Target, UPF0275 protein PM0505 from Pasteurella multocida: MKVLFSYGTYNNRPYKACGVYESDNRENDGVITDYLSTIPDSYADNGFKVLAAVKDPTITREWIDSQAFEALIEHDQIKVGFYLLDDMEEEDIPDDVDERDTDPRFIPRKEFAYLLEKWLDFYHRPITDMNYQEIIDTKDAY

Starting minibinder: GLIYFLKLPDGKLVPIDELKEEHIKEVADYLKNDLGVSEKKVEKAVSFLNFMKENVGVFPEETLNRIGEIFGFKVEKILQ

A model of the two together, with the target as the first chain:
Amino acid sequence: MKVLFSYGTYNNRPYKACGVYESDNRENDGVITDYLSTIPDSYADNGFKVLAAVKDPTITREWIDSQAFEALIEHDQIKVGFYLLDDMEEEDIPDDVDERDTDPRFIPRKEFAYLLEKWLDFYHRPITDMNYQEIIDTKDAY
Amino acid sequence: GLIYFLKLPDGKLVPIDELKEEHIKEVADYLKNDLGVSEKKVEKAVSFLNFMKENVGVFPEETLNRIGEIFGFKVEKILQ
């Protein structure tokens, strides 16, 4: 997929945006960019911790949740959703689950590592031009 | 520009970047007690609302509408 990094303002506050630019499956890829949007925190620095886990070849399975989204390293792919059912006992699964939130979305682990590294680099740059945009092609991971 | 509001159960509109713990609790109690939403799903809605009060501009409107529809809370946008 191609991902757009850009800036915006809300109520006179700048924010950094990560969204789908070009995709064969926008429903899948939009959840992945929504997850990325919830990762950076200037004091928690959870993004770099997540990046290190994703790049570590000895980690074959690990939860890498954000504040609002759930994600799981599973071998050579990343599984993402708002509300994943993985590792839940059947009696603990709510009767009112919605597959729009529980159906997993997938990205190859190598593509995710590349994208996350680029996103964190962009996120931590000082803003010098509010009109600046950057397009990341996840196929450049290869 | 556009301001996003959370509609409370009594119809009061609160700007999302001005949400307080009591507003989120009021919505959570409504979801659980009045709409019968499961505890796990209410917890996810609370986590989302807590993220939004600090990061309201991060998501596209479509994402906000989808999440609100799924959990039974409403987000409204008003040009100001």
């Amino acid at each position: 997929m191609k991902v757009l990094f850009s800036y915006g303002t809300y109520n006179n506050r700048p924010y950094k945006a990560c969204g789908v630019y070009e995709s064969d499956n926008r429903e899948n890829d939009g959840v992945i960019t929504d997850y990325l949007s919830t990762i950076p925190d200037s004091y928690a620095d959870n993004g770099f911790k997540v990046l290190a886990a994703v790049k570590d070849p000895t980690i074959t399975r690990e939860w890498i949740d954000s504040q609002a989204f759930e994600a799981l390293i599973e071998h050579d792919q990343i599984k993402v959703g708002f509300y994943l059912l993985d590792d839940m006992e059947e009696e603990d699964i709510p009767d009112d689950v919605d597959e729009r939130d529980t159906d997993p979305r997938f990205i190859p682990r190598k593509e995710f590592a590349y994208l996350l590294e680029k996103w964190l680099d962009f996120y931590h740059r000082p803003i010098t031009d509010m009109n600046y945009q950057e397009i990341i092609d996840t196929k450049d991971a290869y | 520009g556009l301001i996003y509001f959370l509609k409370l159960p009594d119809g009061k509109l609160v700007p999302i970047d001005e949400l307080k713990e009591e507003h989120i609790k009021e919505v959570a109690d409504y979801l659980k007690n009045d709409l019968g939403v499961s505890e796990k799903k209410v917890e996810k809605a609370v986590s989302f609302l807590n993220f939004m009060k600090e990061n309201v501009g991060v998501f596209p409107e479509e994402t906000l509408n989808r999440i609100g529809e799924i959990f039974g809370f409403k987000v409204e946008k008003i040009l100001q």

All structures and effects on binding described here were computed, not measured in a laboratory.

## Mutant 1: S38T

Binder loop residue S38 lay against target P94 and hydrogen-bonded to target D96 through both backbone and side chain. With S38T, the binder was predicted to be on par with the incumbent, the starting design, which stayed. Threonine kept P94 and the side-chain bond. It lost the backbone bond but gained packing against D96, perhaps an even trade.

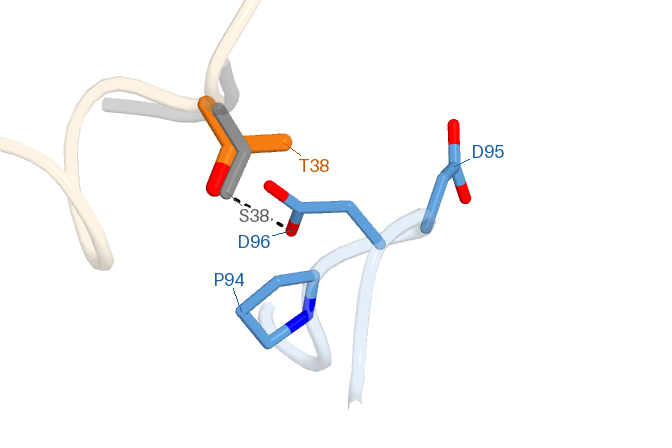
S38T beside target P94, D95 and D96, with the old side chain gray, the new one orange and target residues blue. Throughout, dashed lines are the polar contacts of just the one model drawn; the discussion ignores those that don't recur across predictions.

## Mutant 2: T63Q

T63, in the binder's third helix, touched and hydrogen-bonded to target D34. T63Q had no appreciable effect on modelled binding and was dropped. Glutamine made the same contacts, suggesting that a longer neutral donor could serve this aspartate equally well.

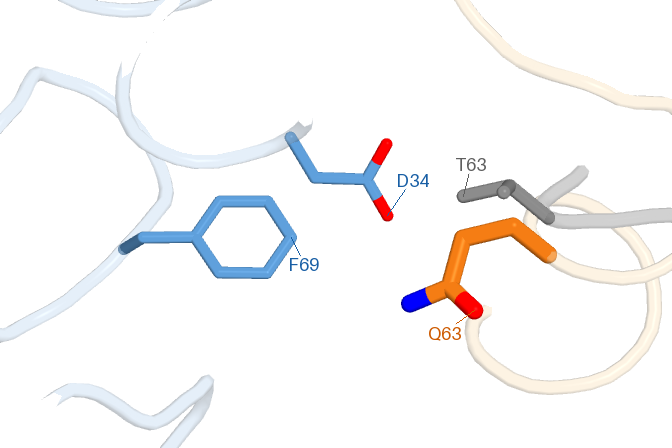
T63Q with target D34 and F69.

## Mutant 3: S38I

This swap removed the hydroxyl that binder S38 offered to target D96. Grafting S38I onto the incumbent left its predicted grip about the same, and the swap was not kept. Isoleucine lost the hydrogen bonds to D96 and rested against target Y83 and P94, so nonpolar contact may have compensated.

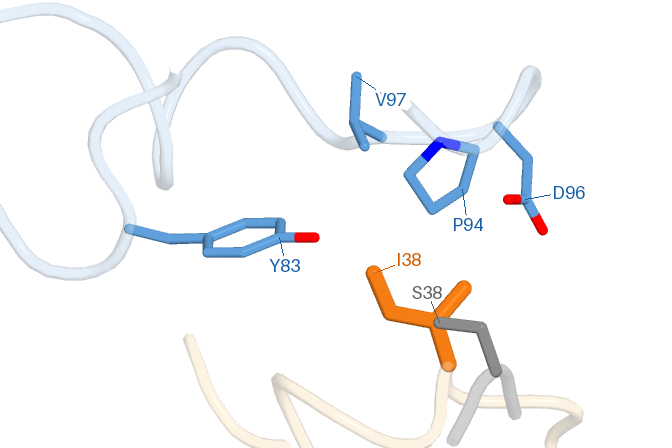
S38I among target Y83, P94, D96 and V97.

## Mutant 4: K40E, F51L, I70D

In the binder's second helix, K40 touched target Y83 and P94, while F51 covered target T38, Q67 and A68. I70, in its third helix, met target R100 and D101. Judged against the incumbent, the mutant's computed hold was looser, and it was discarded.

It could not be placed reliably on the target. New carboxylates near an already acidic surface may have been costly, but no swap could be blamed individually.

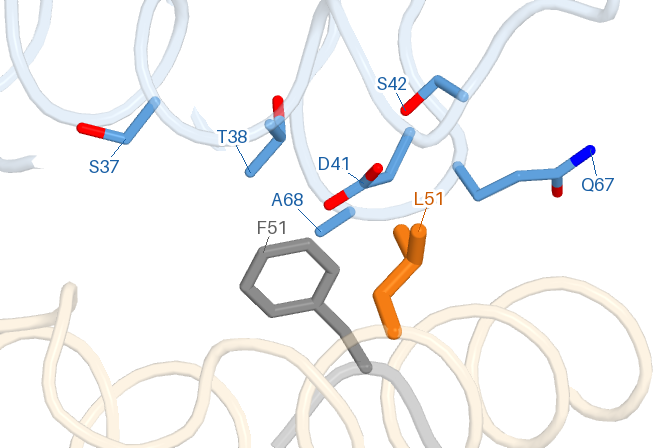
F51L with target S37, T38, D41, S42, Q67 and A68.

## Mutant 5: Y4M, F51T

Y4, on the binder's first strand, lay against target Y10 and made a backbone hydrogen bond to it. Binder F51 sat on target T38, Q67 and A68. Relative to the incumbent, Y4M with F51T made the predicted interaction stronger, and both were carried forward.

Both new residues kept their predecessors' partners, so neither site appeared to require an aromatic ring. Binder K44 gained a hydrogen bond to the backbone of target A68, and binder N55 gained one to target Q67. The second helix may have settled better, though the credit could not be divided.

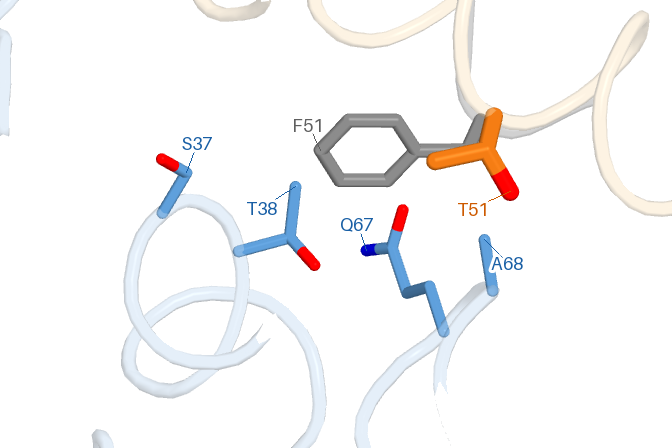
F51T with target S37, T38, Q67 and A68.

## Mutant 6: M4I, K40R

Binder M4 held the strand contact with target Y10, while binder K40 now touched target P94 and formed a salt bridge with target D92. M4I with K40R was predicted to give a far poorer binder, and neither was kept.

No dependable bound arrangement emerged. Isoleucine branches close to the backbone and might have disturbed the pairing with Y10, but this mutant could not separate the swaps.

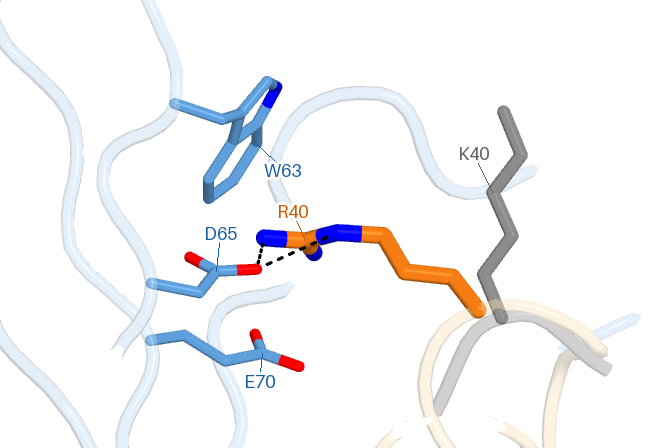
K40R with target W63, D65 and E70, the old binder laid onto the new pose.

## Mutant 7: S47D

S47, in the binder's second helix, only grazed target Q67. S47D was neutral for computed binding, and the incumbent stayed. Aspartate merely brushed target A68, probably too peripheral a contact for its charge to matter.

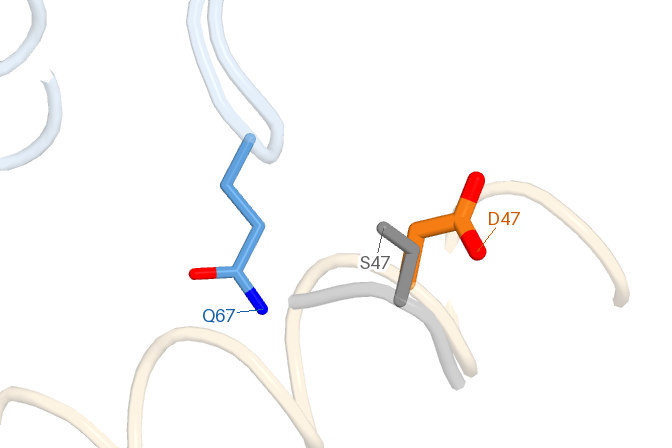
S47D near target Q67.

## Mutant 8: N55L, G57V, T63R

In the loop after the binder's second helix, N55 hydrogen-bonded to target Q67, and G57 made a backbone hydrogen bond to target Y15. Binder T63 bonded to target D34. Grafting the three swaps onto the incumbent loosened its predicted grip, and they were dropped.

R63 formed a salt bridge with D34, but the binder shifted. L55 moved to target S42, V57 lost the Y15 bond, and distant binder S38 lost its bonds to target D96. The loop may have needed glycine's small size or backbone freedom, although G57V was not tested alone.

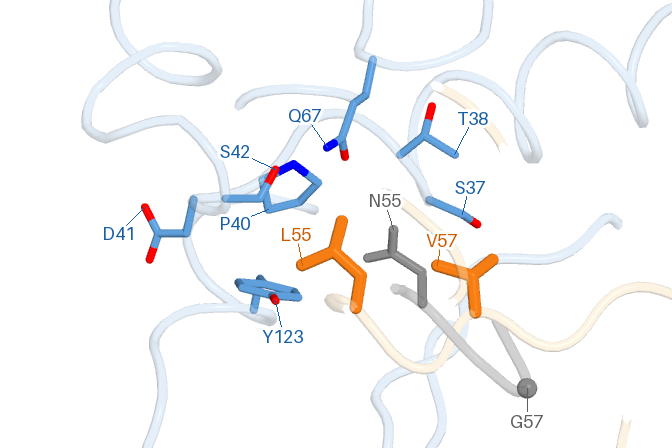
N55L and G57V with target S37, T38, P40, D41, S42, Q67 and Y123.

## Mutant 9: T51F, V56P, N65D

Binder T51 touched target T38, Q67 and A68, and binder loop residue V56 leaned on target Y10. N65, in the binder's third helix, had no steady partner. Against the incumbent, this mutant's modelled hold was firmer, and all three swaps were adopted.

The restored F51 met T38 and Q67, P56 kept Y10, and D65 still lacked a steady contact. Binder R66 and I70 gained packing against target F82. Proline may have stiffened the loop in a useful shape, but its contribution was not isolated.

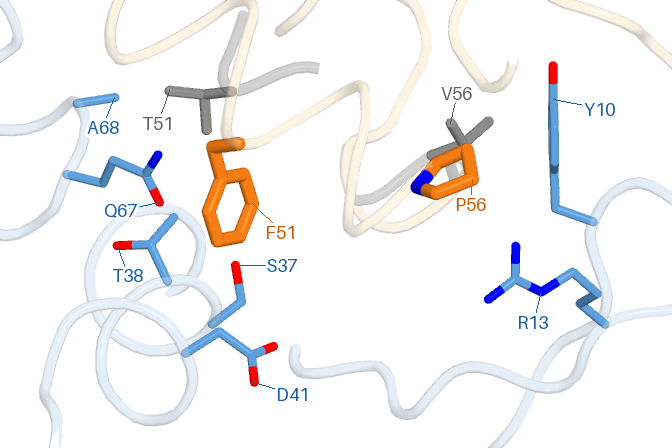
T51F and V56P with target Y10, R13, S37, T38, D41, Q67 and A68.

## Mutant 10: K40I

Binder K40 now rested on target Y83. Relative to the incumbent, K40I made the predicted interaction neither stronger nor weaker, so lysine stayed. Isoleucine reached target M88 and P94 instead, suggesting that nonpolar contact could serve here without a positive charge.

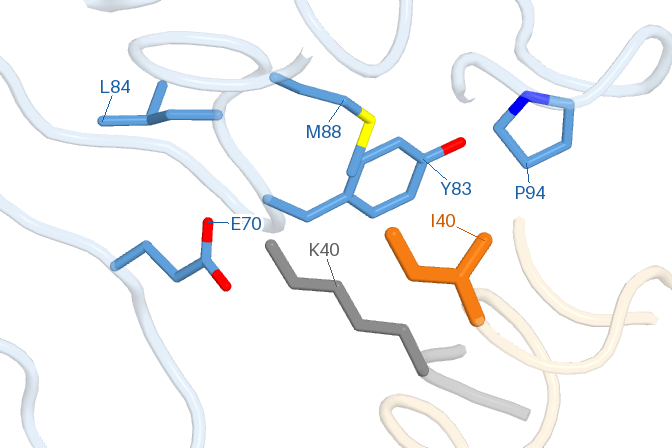
K40I with target E70, Y83, L84, M88 and P94.

## Mutant 11: P56Y, T63H

Binder P56 touched target Y10, and binder T63 hydrogen-bonded to target D34. With P56Y and T63H, the binder was expected to be far poorer than the incumbent, which was retained. Its placement was too uncertain to read contacts from. Either ring might have crowded its site, and losing proline may have freed the loop.

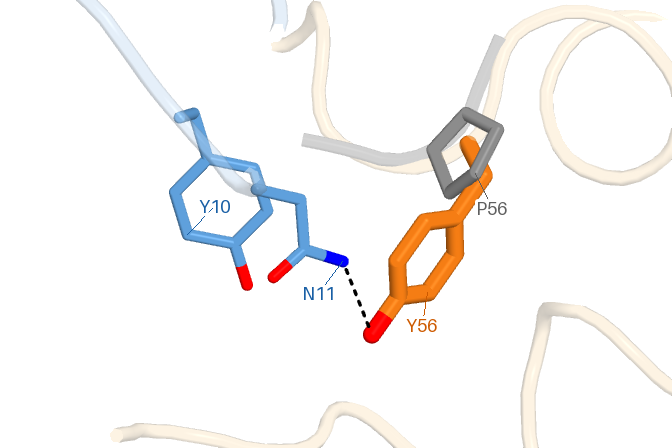
P56Y with target Y10 and N11, the old binder laid onto the new pose.

## Mutant 12: N55T

Binder loop residue N55 now lay against target D41. N55T was unfavorable for predicted binding and was dropped. Threonine still touched D41, but binder K44 lost its bond to the target A68 backbone and binder V58 lost target Y15. A branch so near the backbone may have bent the loop.

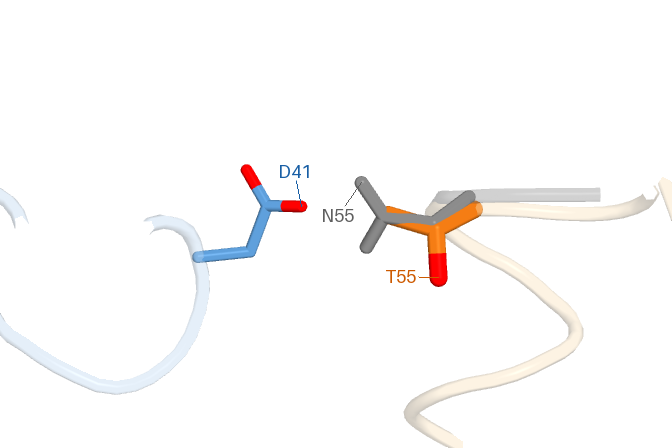
N55T beside target D41.

## Mutant 13: K40R

Binder K40, resting on target Y83, was swapped for arginine with no accompanying change. Grafting K40R onto the incumbent slightly improved its computed grip, and the swap was kept.

Arginine retained Y83, reached target M88 and formed a salt bridge with target E70. Its length probably allowed packing and charge pairing together. This cast suspicion on M4I in mutant 6, though the surrounding sequence had since changed.

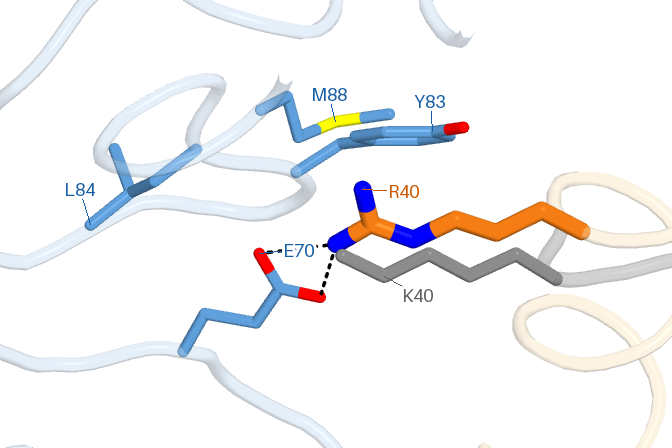
K40R with target E70, Y83, L84 and M88.

## Mutant 14: S47D, E54N

In the binder's second helix, S47 skimmed target Q67 and E54 skimmed target R13. Judged against the incumbent, the mutant's predicted hold was neither firmer nor looser, and it was set aside. D47 stayed marginal and N54 had no steady partner, as might be expected at the rim of an interface.

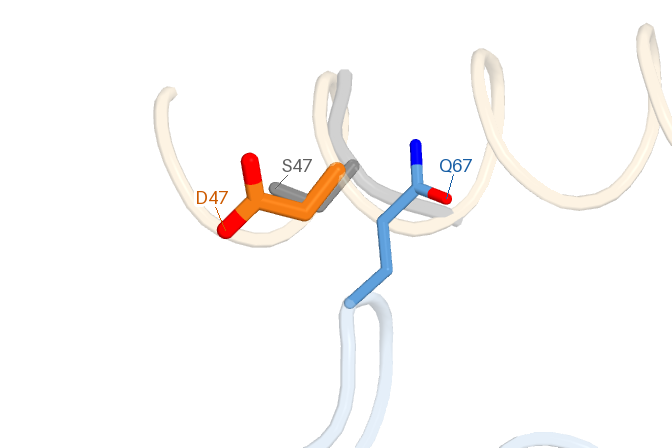
S47D beside target Q67.

## Mutant 15: V58I

Binder loop residue V58 sat against target Y15. Relative to the incumbent, V58I made the modelled interaction weaker, so valine stayed. Isoleucine kept Y15, but binder K44 lost its salt bridge with target E70 and binder T63 lost packing against target D34. The extra bulk may have nudged the binder, though the local contacts did not explain the result.

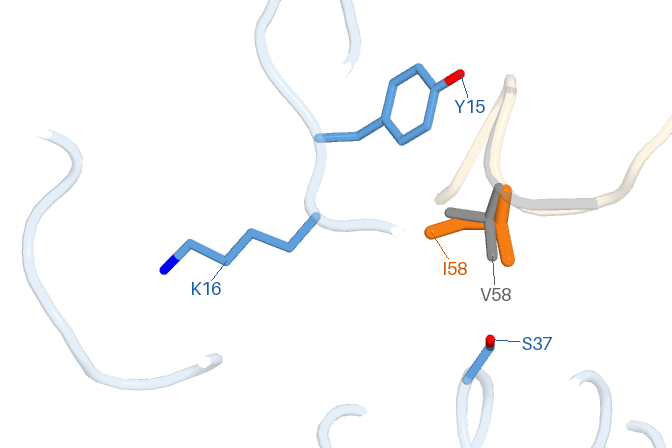
V58I with target Y15, K16 and S37.

## Mutant 16: F59N, R66W

Binder loop residue F59 nestled among target D34, T38 and F69. R66, in the binder's third helix, touched target F82 and R100 and bonded to the R100 backbone, despite the like charges of target R100 and R105. F59N with R66W was predicted to make a far poorer binder and was discarded.

No trustworthy placement was found. Asparagine would forfeit the ring's packing, and tryptophan might not reproduce arginine's backbone bond, so either could have been responsible.

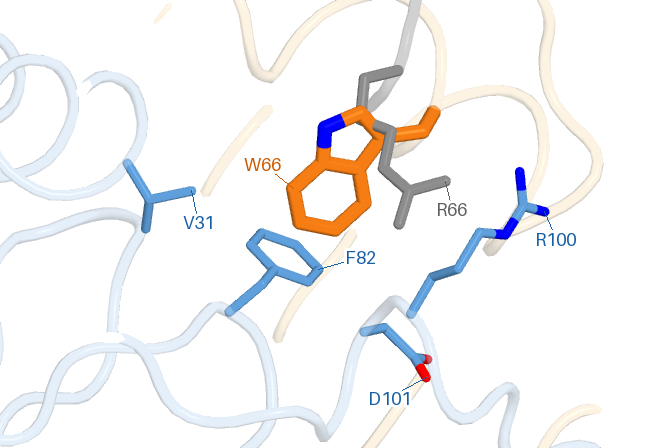
R66W with target V31, F82, R100 and D101.

## The resulting design

Mutant 13 was the best overall, carrying Y4M, K40R, V56P and N65D. It was predicted to bind far better than the start, with moderate confidence in its interface.

Final sequence: GLIMFLKLPDGKLVPIDELKEEHIKEVADYLKNDLGVSERKVEKAVSFLNFMKENPGVFPEETLDRIGEIFGFKVEKILQ

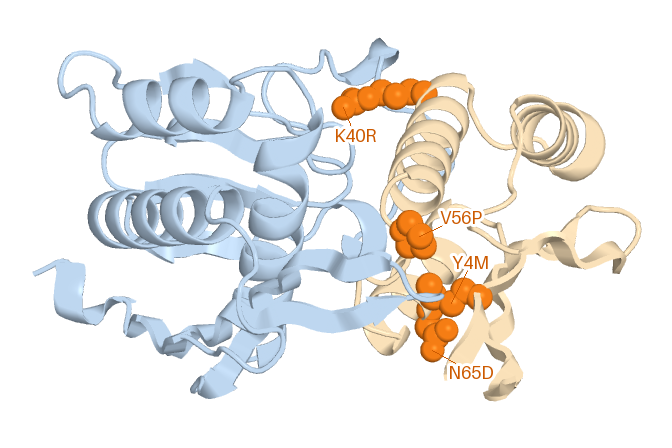
The final complex, with the target pale blue, the binder pale orange and side chains that differ from the start as orange spheres.

## What the predictions favored

The favored designs had a nonpolar center, with binder F48, I67 and I70 around target F82, binder F59 on target T38 and F69, and binder F51 on target T38 and Q67. Threonine could also occupy position 51. Backbone hydrogen bonds tied binder M4 to target Y10 and binder G57 to target Y15.

The target's acidic residues were best met by donors and positive charges: binder R40 and K44 at E70, binder K41 at D101, binder S38 at D96, and threonine or glutamine at binder position 63 for D34. Binder positions 38, 47 and 54 tolerated the swaps tried.

The predictions favored keeping the binder's loop as N55, P56, G57, V58 and F59, and avoiding N55T and V58I in particular. Acids at binder positions 40 and 70, isoleucine at 4, valine at 57, asparagine at 59 and aromatic rings at 56, 63 and 66 also warranted caution, though each was disfavored only in combination.